# Design review: a nanobody against Vav-3

The starting design is a 113-residue nanobody that sits against Vav-3 using all three CDR loops and one framework residue. Every structure and binding call here is predicted, and none is measured.

Vav-3 target: GSSGSSGMEPWKQCAQWLIHCKVLPTNHRVTWDSAQVFDLAQTLRDGVLLCQLLNNLRAHSINLKEINLRPQMSQFLCLKNIRTFLTACCETFGMRKSELFEAFDLFDVRDFGKVIETLSRLSRTPIALATGIRPFPSGPSSG

Starting nanobody: DVQLQASGGGSVQAGGSLRLSCVASQNISSFFVMGWYRQVPGSQRERVALILRDEIIYAGSVEGRFTISRDNAKNSIYLQMNNLKPEDSAVYYCRALRKKTYWGQGTQVTVSS

Here is the predicted structure of the unmutated complex.
Amino acid sequence: GSSGSSGMEPWKQCAQWLIHCKVLPTNHRVTWDSAQVFDLAQTLRDGVLLCQLLNNLRAHSINLKEINLRPQMSQFLCLKNIRTFLTACCETFGMRKSELFEAFDLFDVRDFGKVIETLSRLSRTPIALATGIRPFPSGPSSG
Amino acid sequence: DVQLQASGGGSVQAGGSLRLSCVASQNISSFFVMGWYRQVPGSQRERVALILRDEIIYAGSVEGRFTISRDNAKNSIYLQMNNLKPEDSAVYYCRALRKKTYWGQGTQVTVSS
């Protein structure tokens, strides 16, 4: 908006969008006053919630039988989940590779800003908009 | 702004050891990610070892040979590199993340066969 107060940080807006998509509960720890951006990064880091997000936006986007729902001890399984998410963003949601983060942007927290940008662009895809859930911004300010 | 100063590189024979140090200009307890990357000319920087809050991860090629550690009192992280191989030769950069990523200047490691 045009108010004089500072807007909500993009990662907090992303967290709210994930709540509206029913990926996170309304009282999830990333909504607490003590939460930091790294808490959201860790929440998404194993790729499971990202895959579930796509199914919440359009049923059957990801075959959950083919991902590991508890990959927490395995770097390989987490990366596989993340890459499954990224592939579906392109193949099902129509995003271009240039709009996507790379797996290590999330898993190594190499560039979590890129992850937020990808999710913001995902929220504006025709499929996501058809859910009626309001997208969130993370791009350059419109001035 | 945060300054990172990497040191400890040098030349060593294969099988040898080196210890890299990276000193931050500010308290490192506030960083969510700290670690080491390396780069050979013509390639992208690759992850060697990271500390992500409570978790340490290594590249597969160095696991078992390299050990990352941190010392909050000295605002430093370290990379102990044992059983060095010629393919470990690279410029090693330390990295720290708070609200943005900071990089050190790099320190050259050269391992001769």

Numbering runs sequentially along each chain, not by an antibody scheme. Binder F32, V33, L52, R53 and L97 gather around the target's helical F38 and loop residue V109. Binder I57 rests on target F107, and L50 on D108. Binder R47, R53 and E55 form salt bridges with target D108, D39 and R45, respectively, while R95 hydrogen-bonds to the target's backbone.

Each variant is built on and compared with the incumbent, the best design so far. Swaps always name binder residues.

## 1. V33F

V33, in CDR1, packs against target F38 and V109. With V33F in place, the binder is predicted to underperform the incumbent by a wide margin. No reliable pose emerges, possibly because a phenyl ring is too large for the valine's space. The swap is dropped.

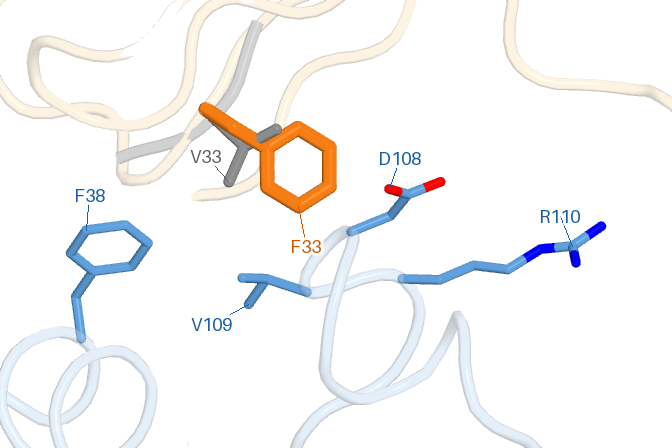
V33F overlaid on the earlier pose near target F38, D108, V109 and R110, with the old side chain gray, the new one orange and target residues blue. These views use one predicted model apiece and draw its polar contacts as dashes; the description keeps to bonds found in a majority of the models.

## 2. T101N

T101, in CDR3, has no consistent contact with the target. T101N favors binding in the prediction and joins the incumbent. The asparagine hydrogen-bonds to the backbone of target R110, suggesting that its longer reach brings a polar group within range of that loop.

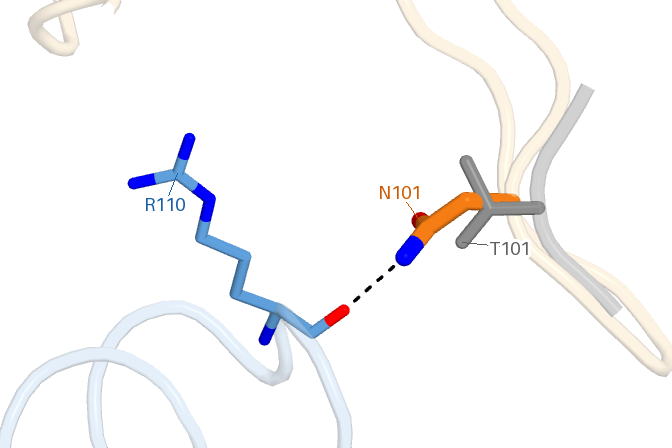
T101N beside target R110.

## 3. L52Y and I57F

In CDR2, L52 only grazes target F38, R45, F107, D108 and V109, while I57 packs on F107. In silico, this variant's affinity declines sharply relative to the incumbent, and it is set aside. Its placement is uncertain. The added aromatic bulk may crowd the interface, but neither swap can be singled out.

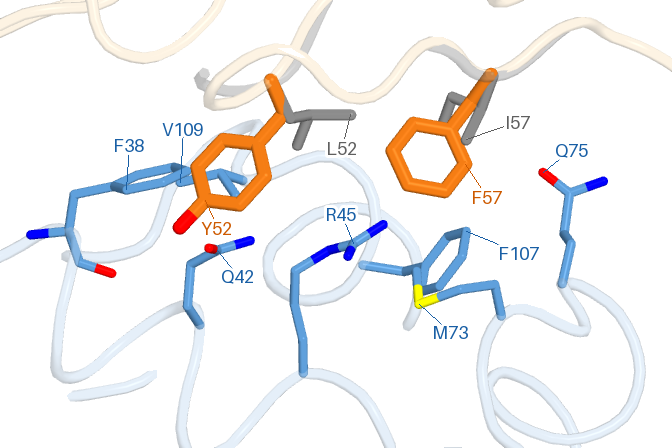
L52Y and I57F overlaid on the earlier pose, with target residues including F38, R45 and F107.

## 4. L50K and L97F

L50 in CDR2 lies against target D108, and L97 in CDR3 against V109. Compared with the incumbent, the variant is expected to bind much more weakly, so both leucines stay. The model cannot dock it convincingly. Lysine might be costly to bury even beside an aspartate, or phenylalanine might fit poorly, and the pairing leaves this unresolved.

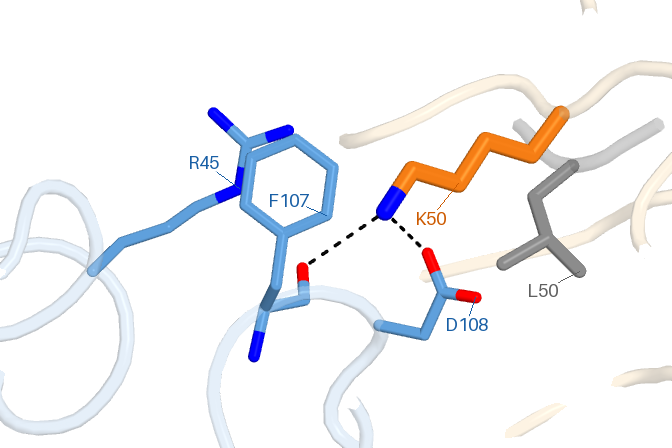
L50K with target R45, F107 and D108.

## 5. K100R

K100, in CDR3, holds no lasting contact with the target. The binder with K100R is a predicted hit comparable to the incumbent, which stands. Arginine finds no steady partner either, so exchanging one positive side chain for another probably matters little here.

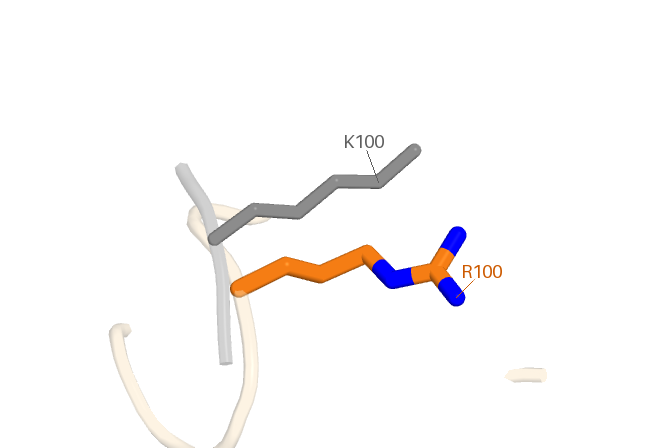
K100R, with no target residue near enough to draw.

## 6. I28V and I57V

I28 in CDR1 does not steadily touch the target, while I57 in CDR2 packs on target F107. Together, I28V and I57V are likely beneficial for binding, according to the model, and both are carried forward.

V28 still has no regular contact, V57 keeps F107, and binder L52 now packs on target D108. A smaller residue at 57 may let CDR2 settle closer, though an indirect effect of V28 on CDR1 is also possible.

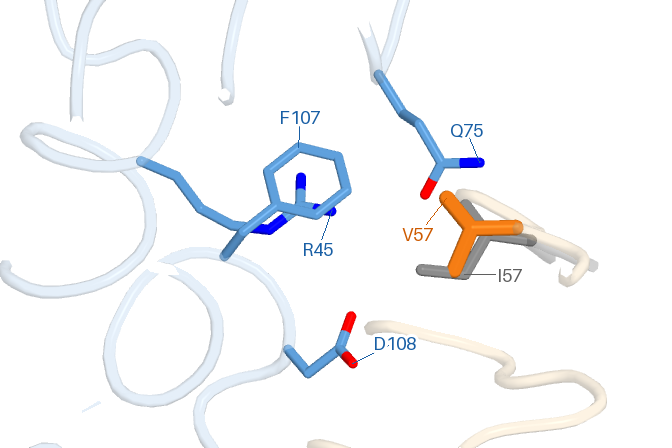
I57V with target R45, Q75, F107 and D108.

## 7. F32I

F32, in CDR1, leans on target Q36 and F38. With F32I in place, the binder appears to match the incumbent in predicted binding, and the swap is not kept. Isoleucine retains F38 but loses Q36, suggesting that neither the ring nor the Q36 contact is essential.

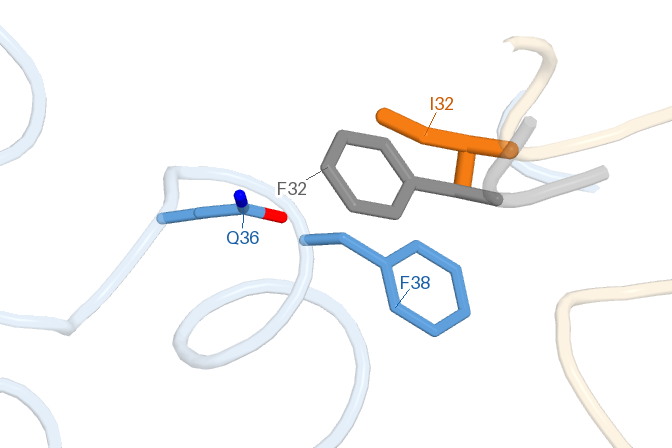
F32I with target Q36 and F38.

## 8. R53Y and R95W

R53, in CDR2, forms a salt bridge with target D39, hydrogen-bonds to Q42 and packs on F38, while lying near the like charge of R29. R95, in CDR3, hydrogen-bonds to the backbone of target D108 and V109.

R53Y with R95W strongly disfavors predicted binding, and both arginines stay. No dependable binding mode is found. The pair removes two positive charges and several hydrogen-bond donors, and either swap could be responsible.

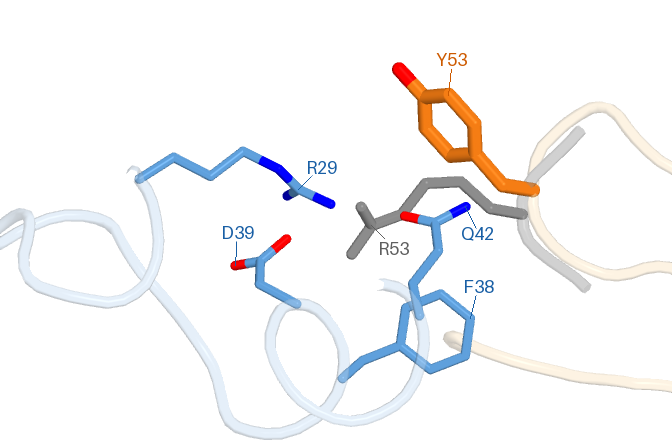
R53Y overlaid on the earlier pose, with target R29, F38, D39 and Q42.

## 9. F32K

F32, which touches target Q36 and F38, now becomes lysine. In silico, the variant's affinity is on par with the incumbent, which remains.

K32 still packs on F38, presumably through its hydrocarbon stem. Binder V33 trades target V109 for F38, and E55 picks up M73. Tolerance of a charge suggests that position 32 is partly exposed to solvent.

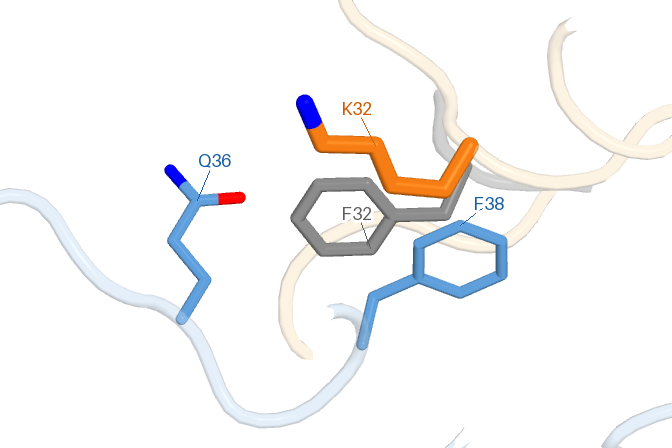
F32K with target Q36 and F38.

## 10. F32V and R53K

F32 contacts target Q36 and F38, and R53 engages D39, Q42 and F38 close to R29. This variant and the incumbent are predicted to bind about equally, so neither swap is adopted.

Both new residues pack on F38, but the Q36 contact, the D39 salt bridge and the Q42 hydrogen bond disappear. The close approach to R29 also goes, which may offset those losses. In this combination, the salt bridge seems dispensable.

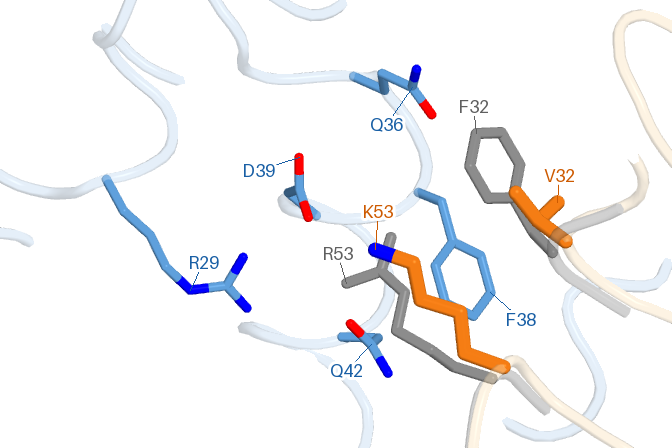
R53K and F32V with target R29, Q36, F38, D39 and Q42.

## 11. V33F

The same swap as in variant 1 is made on the present incumbent, where V33 packs only on target V109. The binder with V33F is a far weaker predicted hit and is discarded. Again it has no trustworthy pose, and the result in both backgrounds supports a size limit at 33.

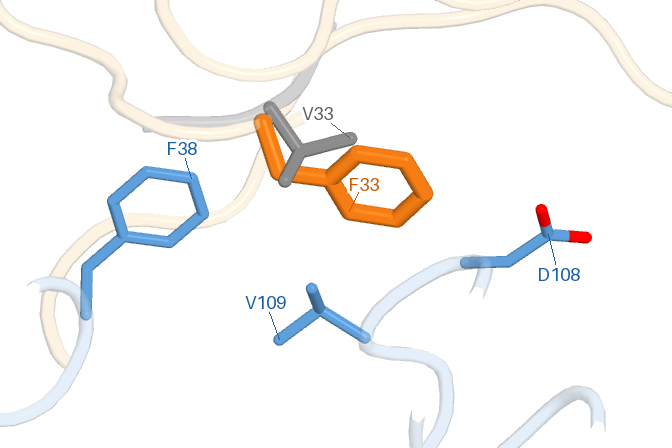
V33F overlaid on the earlier pose, with target F38, D108 and V109.

## 12. R53V

R53, near target R29 and in contact with F38, D39 and Q42, becomes valine. The model finds R53V highly detrimental to binding relative to the incumbent, so arginine is retained.

V53 keeps only F38. Binder V33 also loses target V109, and L52 loses D108. Lysine gave up the same polar contacts in variant 10 without a net penalty, so their loss alone is a poor explanation. Length or positive charge may be what matters near D39.

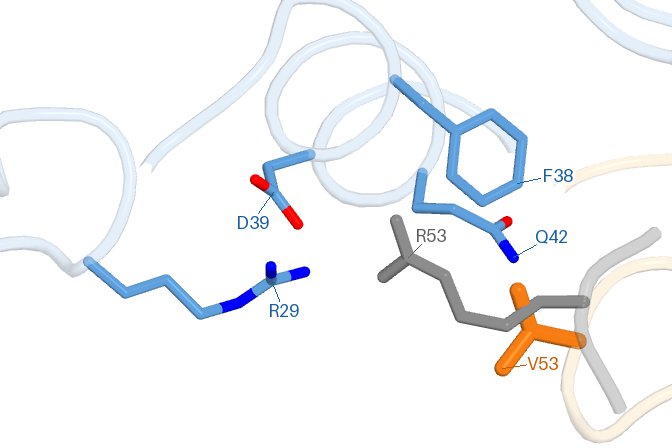
R53V with target R29, F38, D39 and Q42.

## 13. L52I

L52, in CDR2, now packs against target R45 and D108. With L52I in place, the binder is predicted to outbind the incumbent and replaces it.

I52 keeps the same partners, but its surroundings shift. Binder F32 trades target Q36 for V109, L97 gains F38, and E55 gains M73. R53 loses its F38 packing and Q42 hydrogen bond. Branching closer to the backbone may reseat the loops for better hydrophobic packing around F38 and V109.

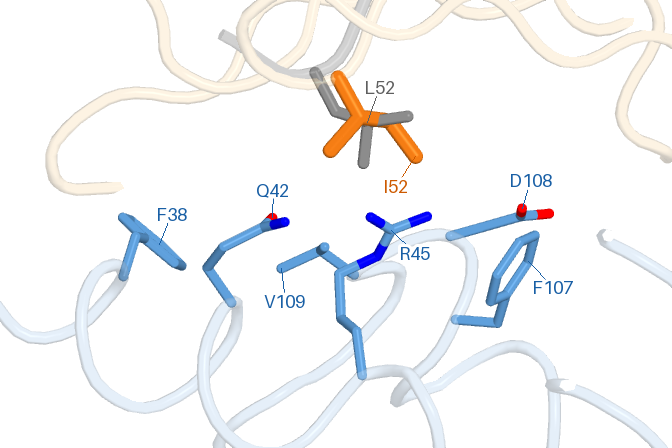
L52I with target residues including F38, R45, D108 and V109.

## 14. R95Y

R95, in CDR3, hydrogen-bonds to the backbone of target D108 and V109. R95Y heavily disfavors computed binding and is not kept. The model settles on no clear arrangement. Arginine can donate to neighboring carbonyls at once, which a rigid ring with one hydroxyl probably cannot reproduce. This also fits variant 8, though it does not clear R53Y.

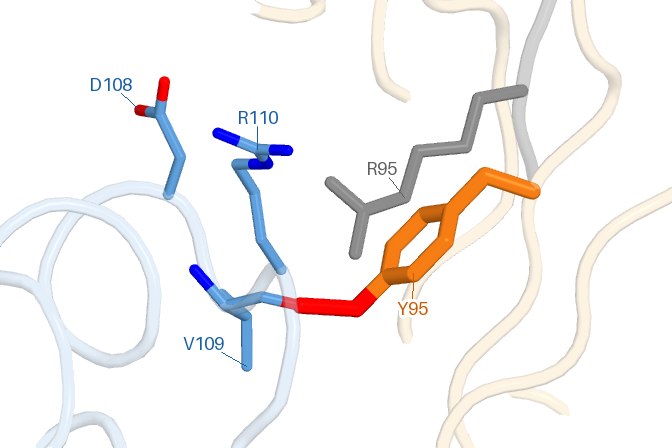
R95Y with target D108, V109 and R110.

## 15. L97I

L97, in CDR3, packs on both target F38 and V109. In silico, the L97I variant's affinity falls far below the incumbent's, so leucine stays. With no credible pose, contacts cannot explain the drop. The two residues are equal in size and similarly hydrophobic, so side-chain shape or backbone preference is the likely issue.

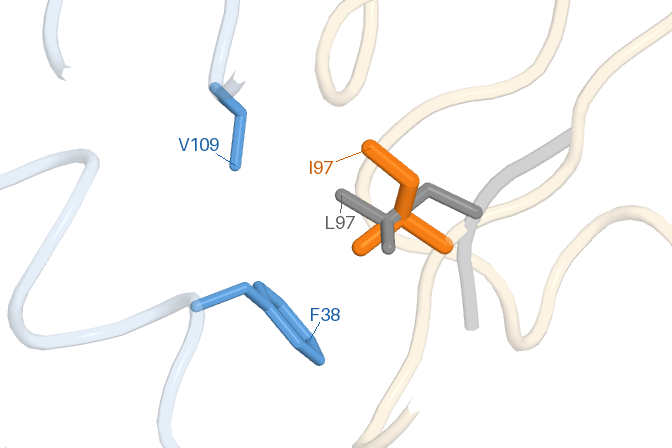
L97I with target F38 and V109.

## 16. I52N and Y58L

In CDR2, I52 packs on target R45 and D108, and the backbone of Y58 hydrogen-bonds to Q75. Against the incumbent, this variant is expected to bind far more weakly, and it is dropped.

Its position on the target is unresolved. Asparagine removes hydrophobic packing, and leucine could keep the backbone bond yet disturb the fold that presents it. Either could be the cause.

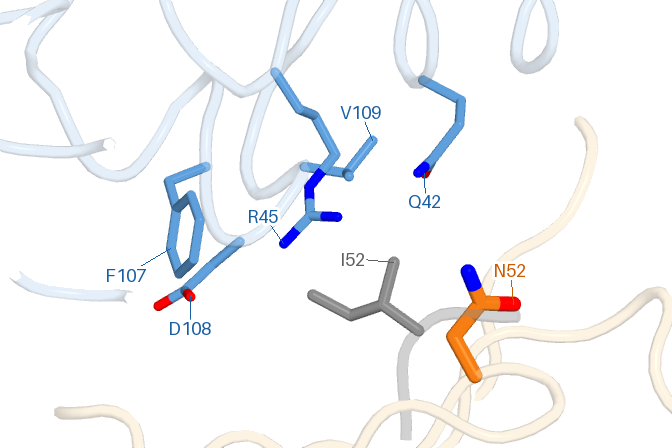
I52N overlaid on the earlier pose, with target residues including R45, F107 and D108.

## The resulting design

The best design is variant 13, carrying I28V, L52I, I57V and T101N. It is predicted to bind far better than the start, with moderate confidence in its interface. The N101 bond to target R110 is not among its final modelled contacts.

Final nanobody: DVQLQASGGGSVQAGGSLRLSCVASQNVSSFFVMGWYRQVPGSQRERVALIIRDEIVYAGSVEGRFTISRDNAKNSIYLQMNNLKPEDSAVYYCRALRKKNYWGQGTQVTVSS

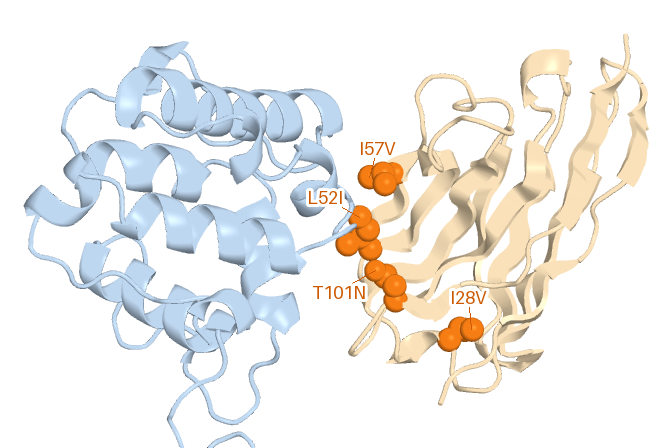
The final complex, with the target pale blue, the binder pale orange and side chains that differ from the start as orange spheres.

## What Vav-3 wants from a binder

The predictions favor compact, well-shaped hydrophobic side chains: binder V33 and L97 at the target's F38 and V109 patch, I52 against R45 and D108, and V57 on F107. The evidence for V57 is shared with V28, and L50 on D108 is changed only in a pair.

They also favor arginine at 95 to grip the target's backbone, a long positive residue at 53, and asparagine over threonine at 101. Binder R47 on target D108 and Q75, and E55 on R45, appear at both start and finish but are untested. Position 32 accepts varied side chains that reach F38, and 100 accepts lysine or arginine.

The predictions argue against phenylalanine at 33, valine at 53, tyrosine at 95 and isoleucine at 97. Every variant that adds an aromatic ring fares much worse, though several carry a second swap. Even conservative swaps need checking, since leucine to isoleucine improves predicted binding at 52 and sharply weakens it at 97.